Side-chain replacements in a minibinder directed at an IrrE N-terminal-like domain

The target, an IrrE N-terminal-like domain-containing protein, has the sequence: MKVNELLDEYQVTLYLFPETMWERKGFYFPDERIIYVNGDLPLEEREKVILHELGHINHDPANYKRMLYKYENEADRFMIRHLISEELTQYEVSDFNWLQFAERHKISTTWGEDMIQEEFYRFIEKLGA

The starting binder, 63 residues long, has the sequence: SIIELIPKTIIAFEKFNEEEGADLSLQDLIRVVRLVKEIMRENPGISDEDAIEQALREIRALQ

In silico complex, binder last:
């Protein structure tokens, strides 16, 4: 599912801001259901940021300070889950390599290894169900 | 419109933190946006800029 179709599914509106306006890459405003993203980012990075911010859709902003690590990890997992799903729709499951995936999508191989592998096996289990 | 209000609020929020030494978090930004909308509902005719300034000062005061 493409990013714009995913935004429609979650009923989230996307707006772009110029890099000169804000130092952040993106932010999700939960009451308005709006994602603001740096429109000067390369397309692939912009889409990763949008996916990460969509991962916050069920997070309570009142808990962000207390739950910051957990909420950021859940948002990254949402992004990786989508990227794996999109890629394995187009390619053979037997050709998947987590390190090549991480390098292709510019995901840290330090924190990303376990998360990518877990989401890959989760995808495979869904295919077998 | 909310489309124009959020960018104005972001710019003012960052300026407020920098120039006034406020240490408002991104969670506070969400609360500021909520309060701006409330202030504008309660005060028809208030400018975006005045509502934003009032919201920033009120949220800081709660710190």
């Amino acid at each position: 599912m493409k990013v714009n179709e995913l935004l429609d599914e979650y009923q989230v509106t996307l707006y772009l801001f110029p890099e000169t306006m804000w130092e952040r890459k993106g932010f999700y405003f939960p009451d308005e259901r709006i994602i603001y993203v740096n429109g000067d980012l390369p397309l692939e990075e912009r889409e990763k940021v949008i996916l990460h911010e969509l991962g916050h859709i069920n997070h309570d902003p009142a808990n962000y300070k207390r739950m910051l690590y957990k909420y950021e990890n859940e948002a990254d997992r949402f992004m990786i889950r989508h990227l794996i799903s999109e890629e394995l729709t187009q390619y053979e499951v037997s050709d998947f390599n987590w390190l090549q995936f991480a390098e292709r999508h510019k995901i840290s191989t330090t924190w990303g290894e376990d998360m990518i592998q877990e989401e890959f096996y989760r995808f495979i289990e869904k295919l077998g169900a | 419109s909310i489309i124009e209000l959020i960018p104005k609020t972001i710019i003012a929020f960052e300026k407020f933190n920098e120039e006034e030494g406020a240490d408002l978090s991104l969670q506070d930004l969400i609360r500021v946006v909520r309060l701006v909308k409330e202030i504008m509902r309660e005060n028809p005719g208030i400018s975006d800029e005045d509502a934003i300034e009032q919201a920033l000062r009120e949220i800081r005061a709660l710190q």

The site centres on the target's strand residues Y15, F27, F29 and Y36, bordered by M21, W22, R24, a loop bearing D31 and E32, and a helical stretch from P61 to K65. The binder meets it with its first and second helices. All structures and effects described here come from computational prediction, not from measurement. Each variant is built on, and compared with, the best design so far, called the template.

The first variant, F13H, replaces a helix 1 phenylalanine that has no steady contact with the target. Bearing this replacement, the binder is predicted to bind less strongly. The histidine makes no steady contact either, so the interface does not explain the loss.

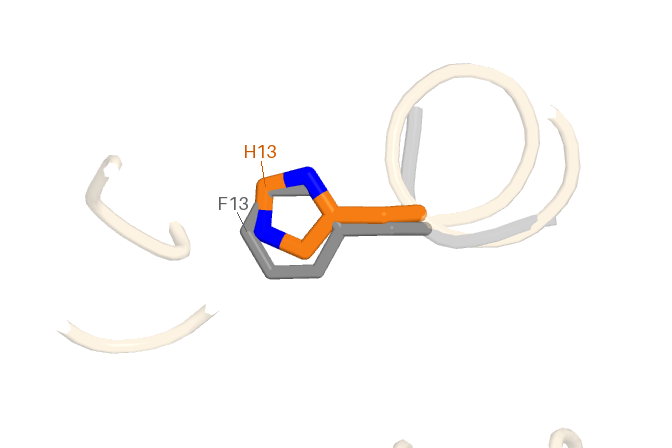
F13H, with no target residue near enough to draw; close-ups show the old side chain in gray, the new one in orange and target residues in blue. Only one of the repeated predictions is pictured each time, with dashes for its possible hydrogen bonds; the description keeps to bonds found in a majority of the models.

L29M/I30R alters neighbours in helix 2, where L29 packs against the target's W22 and F29, and I30 against its F27, P30 and P61. For this pair, predicted binding is lower. Methionine adds the target's F27, while arginine reaches its Y64 and hydrogen bonds to its Y28 backbone, but the binder's R34 stops packing against the target's D31. Placing a charge among rings may cost more than the new contacts return, although the replacements cannot be judged separately.

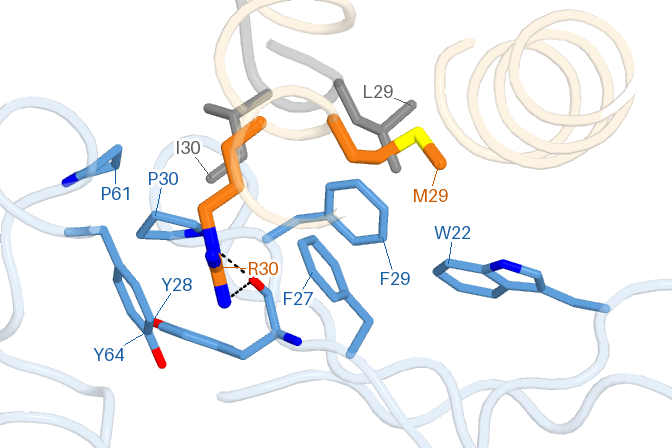
L29M/I30R among the target's W22, F27, Y28, F29, P30, P61 and Y64.

In L26M/D48I, the helix 2 leucine lies against the target's R24 and F27, while the helix 3 aspartate has no steady partner on the target. Versus the template, this variant is predicted to be the stronger binder, and both replacements are carried forward. M26 keeps the leucine's partners, I48 gains none, and the binder's I3 loses a backbone hydrogen bond to the target's Y36. These contacts do not account for the gain.

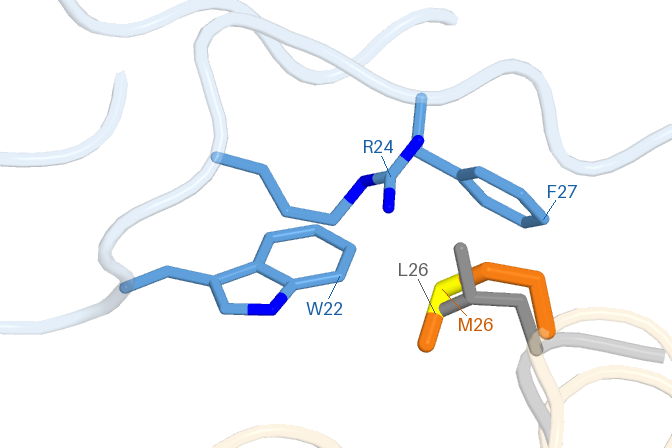
L26M beside the target's W22, R24 and F27.

E14K/S25G changes a helix 1 glutamate that packs against and hydrogen bonds to the target's W22, and a loop serine with no steady target contact. With these replacements, the binder is expected to bind far less strongly. K14 still touches W22 but bonds to the target's M21 backbone instead. Lysine cannot accept a hydrogen bond from the indole NH, a plausible cause, though glycine may also loosen the binder's loop.

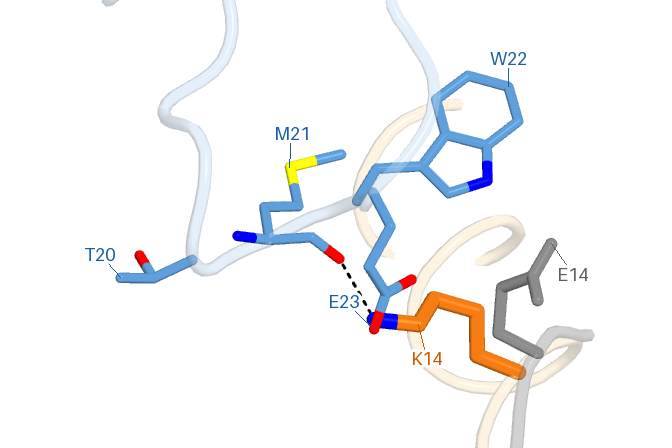
E14K beside the target's T20, M21, W22 and E23.

I11Y replaces a helix 1 isoleucine that rests on the target's M21. For I11Y, computed binding is lower. The tyrosine finds no steady partner, suggesting that its long, rigid ring cannot settle against the methionine as isoleucine does.

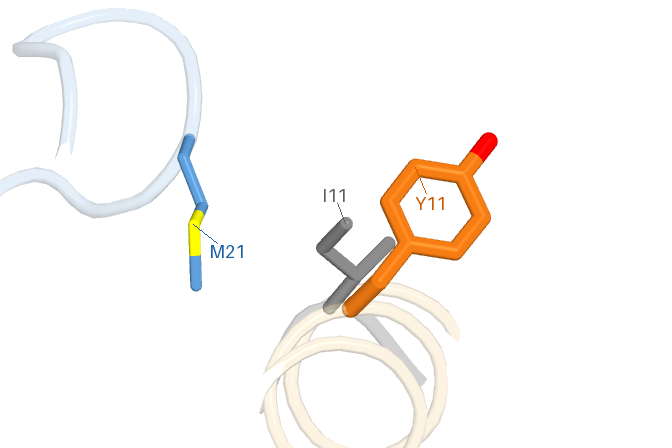
I11Y near the target's M21.

L29T concerns the leucine that, in the present template, lies against the target's W22, F27 and F29. Against the template, this variant is predicted to be much the weaker binder. Threonine has no steady target contact, and helix 1 rearranges its contacts: I10 trades the target's M21 and F29 for F27, and E14 loses its hydrogen bond to the target's W22. A short, polar side chain probably leaves this aromatic surface unfilled.

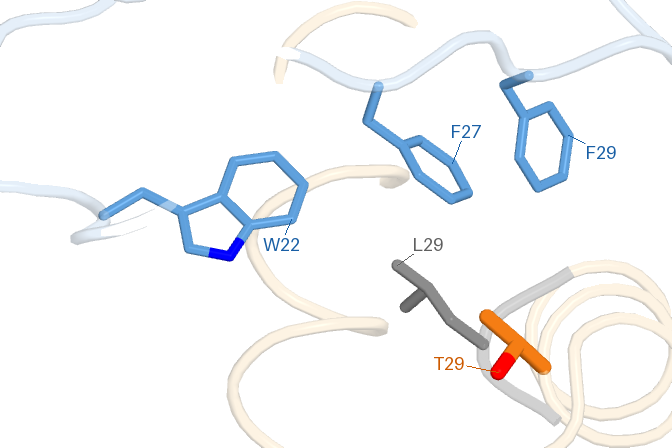
L29T facing the target's W22, F27 and F29.

M26D/L35A replaces the methionine lying on the target's R24 and F27, and a helix 2 leucine without steady target contact. Bearing both, the binder is modelled as binding more strongly, and this variant becomes the template. D26 still packs against F27 and now forms a salt bridge with R24, while A35 has no steady contact. Charge pairing is the likely benefit, although this comparison cannot exclude a contribution from L35A.

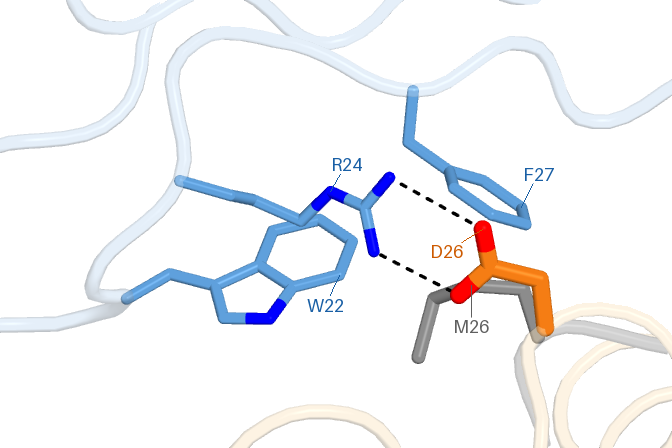
M26D beside the target's W22, R24 and F27.

I6S replaces a helix 1 isoleucine seated against the target's F29, E32 and Y36. For I6S, predicted binding is far lower. The binder can no longer be placed reliably on the target, so new contacts cannot be described. Serine presumably offers too little nonpolar surface to cover the aromatic rings.

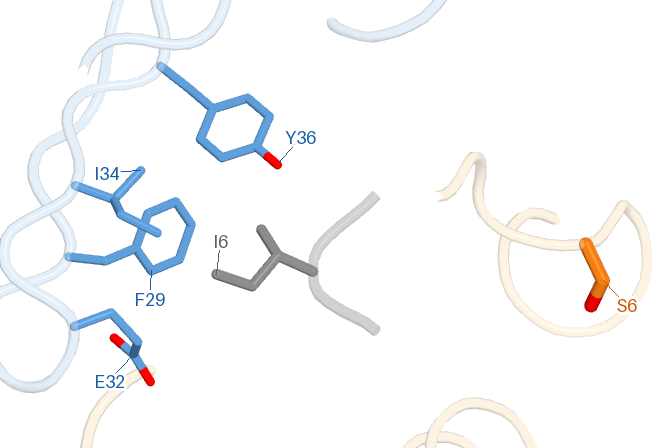
I6S, laid onto the earlier design's pose, with the target's F29, E32, I34 and Y36.

L29I/K37Y changes the leucine on the target's W22, F27 and F29, and a helix 2 lysine that forms a salt bridge with its E32. Versus the template, this variant is probably a far weaker binder. Its position on the target is too uncertain to interpret. Isoleucine branches closer to the backbone than leucine, and tyrosine lacks the positive charge; either difference could be responsible.

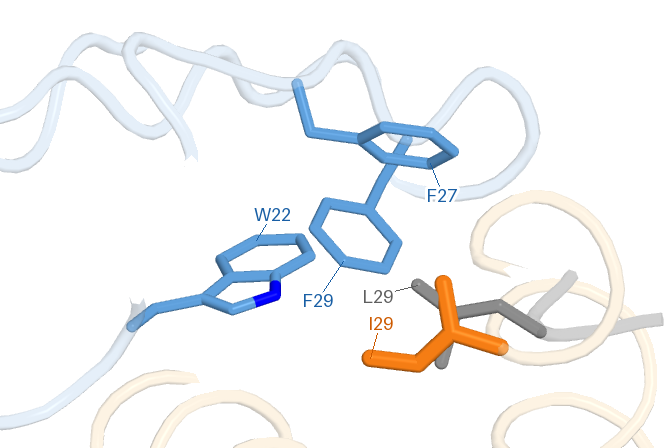
L29I with the target's W22, F27 and F29.

D26K/Q27R replaces the aspartate paired with the target's R24 and the adjacent glutamine, which now packs against the target's P61 and A62 and hydrogen bonds to the backbone of its A62 and K65. So altered, the binder is predicted to bind much less strongly. K26 leaves R24 for the target's Y64 and E72, while R27 loses the bond to K65 and brings its own positive charge close to that lysine. Repulsion at a site flanked by basic residues probably outweighs the new salt bridge with E72.

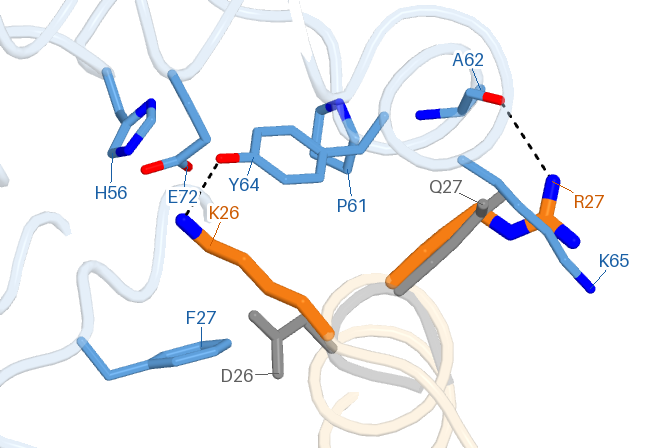
D26K/Q27R with the target's F27, P61, A62, Y64, K65 and E72.

I10F/V33I involves both binding helices: I10 touches the target's M21, W22 and F29, and V33 touches its F29. For this pair, modelled binding is lower. I33 keeps its partner, while F10 leaves M21 and extends to the target's R24 and F27. The binder's E14 and L29 both lose W22, which suggests that the new ring crowds them away from the tryptophan.

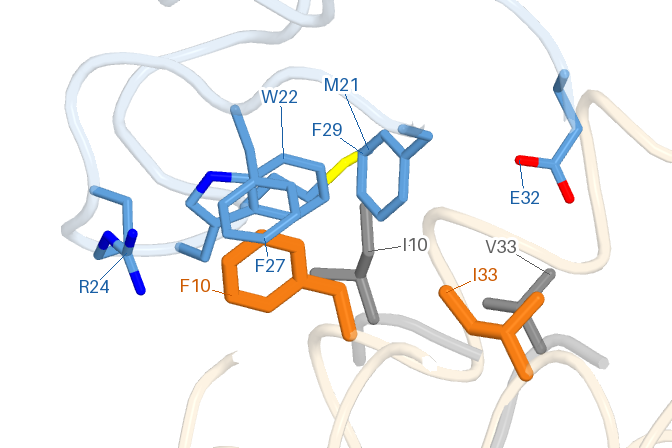
I10F/V33I with the target's M21, W22, R24, F27 and F29.

I11L/L29M exchanges the isoleucine on the target's M21 and the leucine on its W22, F27 and F29 for other hydrophobic residues. Relative to the template, this variant is expected to be far the weaker binder. Both new side chains keep the same partners, and the only loss is the hydrogen bond from the binder's Q27 to the target's K65 backbone. That hardly explains so large a drop, though exact side-chain shape may matter at either position.

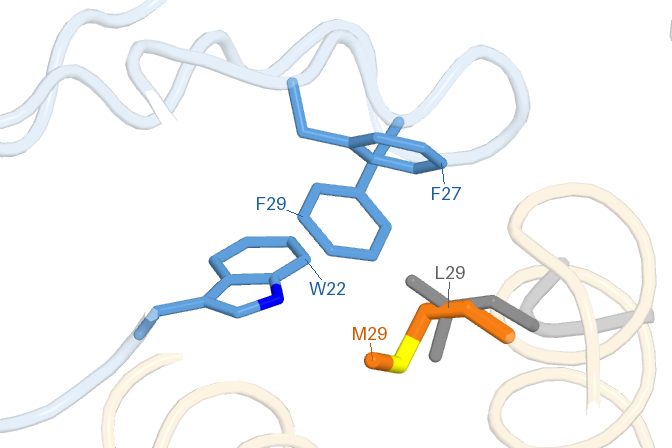
L29M against the target's W22, F27 and F29.

I10F is next made alone, replacing the isoleucine on the target's M21, W22 and F29. Bearing it, the binder is predicted to bind far less strongly. F10 touches the target's W22 and R24 but neither M21 nor F29, and again W22 loses its hydrogen bond with the binder's E14 and its packing with L29. The ring appears too bulky here. The milder loss with I10F/V33I hints that I33 partly compensates, but says little about V33I alone.

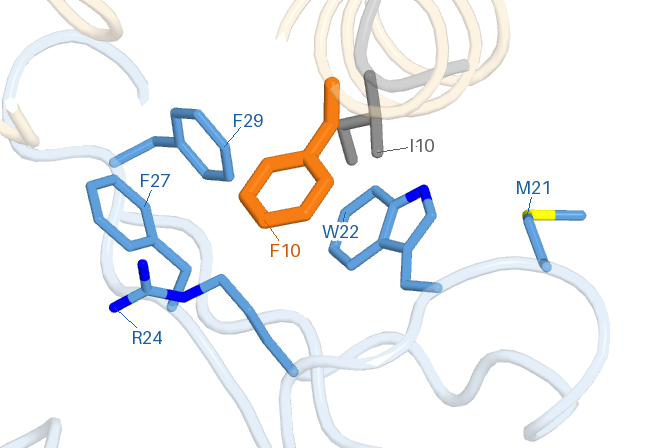
I10F with the target's M21, W22, R24, F27 and F29.

D26L returns the starting leucine to the position where aspartate pairs with the target's R24 and touches its F27. For D26L, computed binding is lower. Leucine packs against both residues but cannot form the salt bridge. Since nothing else is replaced, this supports the inference that the negative charge itself is useful.

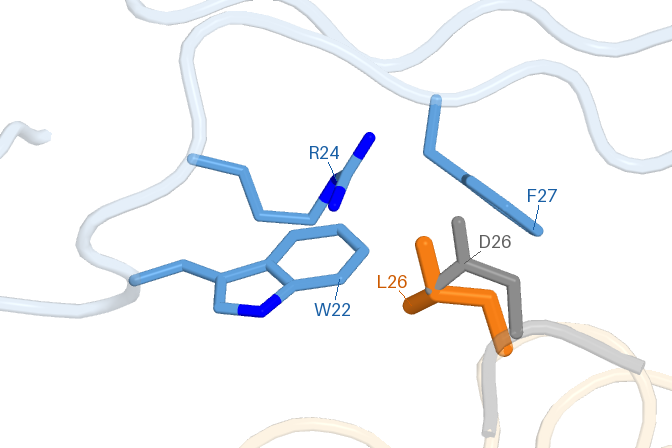
D26L beside the target's W22, R24 and F27.

K37A replaces the lysine paired with the target's E32. Versus the template, this variant is probably the weaker binder. Alanine makes no steady contact with the target, and the missing salt bridge is the simplest explanation.

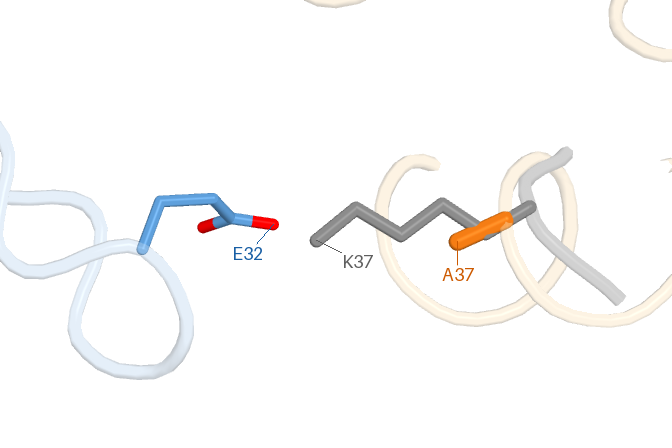
K37A opposite the target's E32.

D26E/Q27S changes the aspartate that pairs with the target's R24 and the glutamine bonded to its A62 and K65 backbone. With both replacements, the binder is expected to bind less strongly. E26 preserves the salt bridge, but S27 only grazes the target's P61, Y64 and K65, and the binder's I30 loses the target's Y64. Serine is probably too short to reach the backbone, although the longer acid may share the cost.

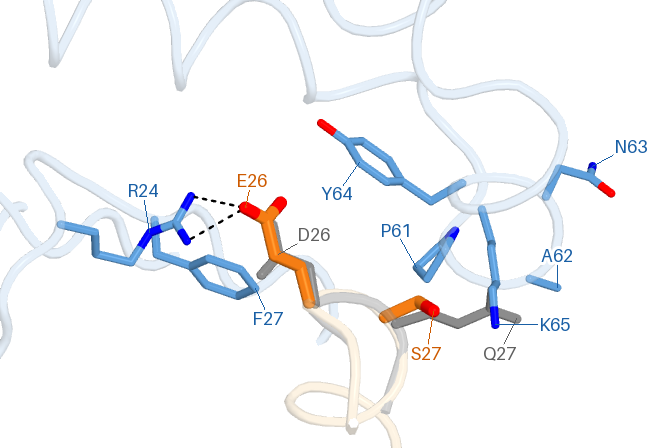
D26E/Q27S with the target's R24, F27, P61, A62, Y64 and K65.

D26M/Q27I revisits the same aspartate and glutamine, which engage the target's R24 and its A62 and K65 backbone. For this pair, predicted binding is lower. M26 packs against the target's R24 and F27 without a salt bridge, and I27 rests on its Y64, which the binder's I30 no longer touches. Nonpolar packing seems a poor substitute for the polar interactions at this end of helix 2.

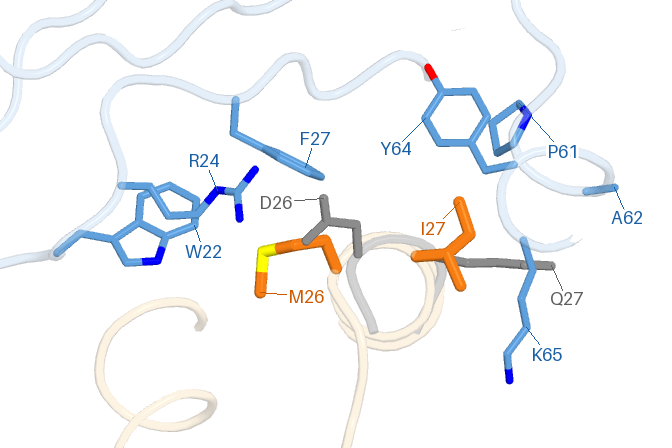
D26M/Q27I with the target's R24, F27, P61, A62, Y64 and K65.

I6M/K37N replaces the isoleucine on the target's F29, E32 and Y36, and the lysine that also engages E32. Compared with the template, this variant is predicted to be a much weaker binder. No dependable binding arrangement emerges. Because removing the lysine's charge in K37A was less damaging, the flexible methionine may fit poorly at position 6, but neither replacement is isolated.

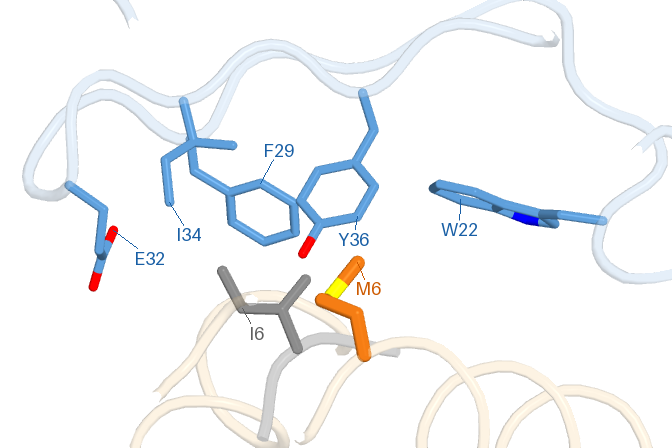
I6M with the target's W22, F29, E32, I34 and Y36.

P7N replaces a helix 1 proline that, in this template, touches the target's M21 and Y36. Bearing P7N, the binder is predicted to bind more strongly, and the replacement is kept. Asparagine retains those partners, adds the target's Y15, and hydrogen bonds to both Y15 and Y36. The binder's I3 and I10 also come to pack against Y36, though I10 leaves M21. The amide probably suits the tyrosine hydroxyls, and removing proline may also regularise the helix.

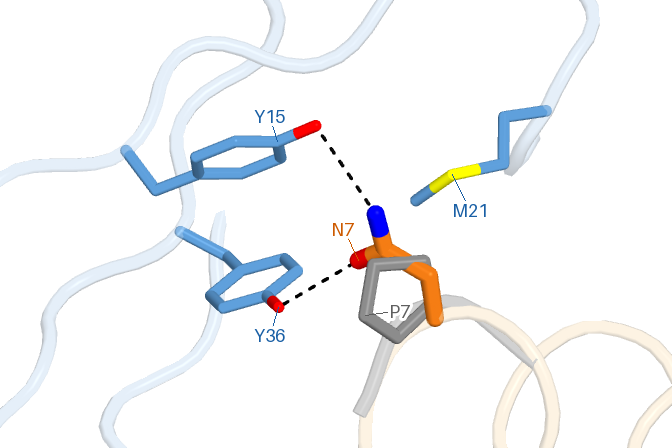
P7N with the target's Y15, M21 and Y36.

The best design overall carries P7N/L26D/L35A/D48I. It is predicted to bind far more strongly than the starting binder, with a confidently modelled interface, and has the sequence: SIIELINKTIIAFEKFNEEEGADLSDQDLIRVVRAVKEIMRENPGISIEDAIEQALREIRALQ

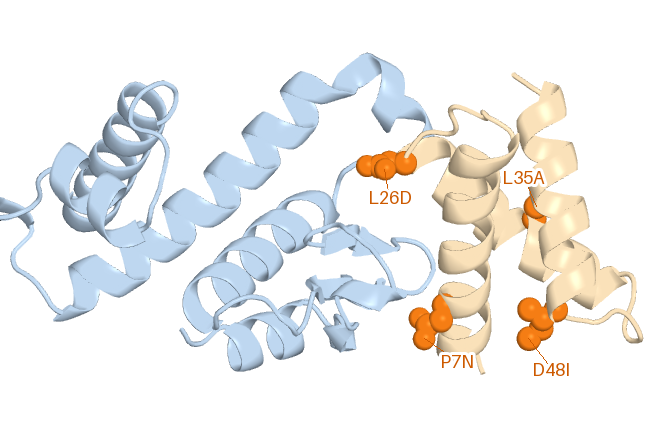
The final complex, with the target in pale blue, the binder in pale orange and side chains that differ from the start as orange spheres.

Taken together, the predictions favor a closely fitted aliphatic centre on the target's aromatic surface. Binder I6 covers the target's F29 and Y36, I10 and L29 share its W22 and F29, and I11 rests on its M21. Small polar residues at 6 or 29 and aromatic rings at 10 or 11 are disfavored. Even conservative exchanges at 6, 11 and 29 accompany predicted losses, although these occur only in paired variants. I30 and V33 complete the centre, with less direct evidence for their requirements.

Around this centre, the predictions favor polar side chains matched to particular target groups: asparagine at 7 for Y15 and Y36, glutamate at 14 for W22, aspartate at 26 for R24, glutamine at 27 for the A62 and K65 backbone, and lysine at 37 for E32. The binder's R34 pairs with the target's D31 but is never varied. Positive charge at 14, 26, 27 or 30 appears only in paired variants predicted to bind less well, and seems best avoided. Away from the interface, F13 is preferred to histidine, while A35 and I48 are inherited from favorable pairs without evidence of a benefit of their own.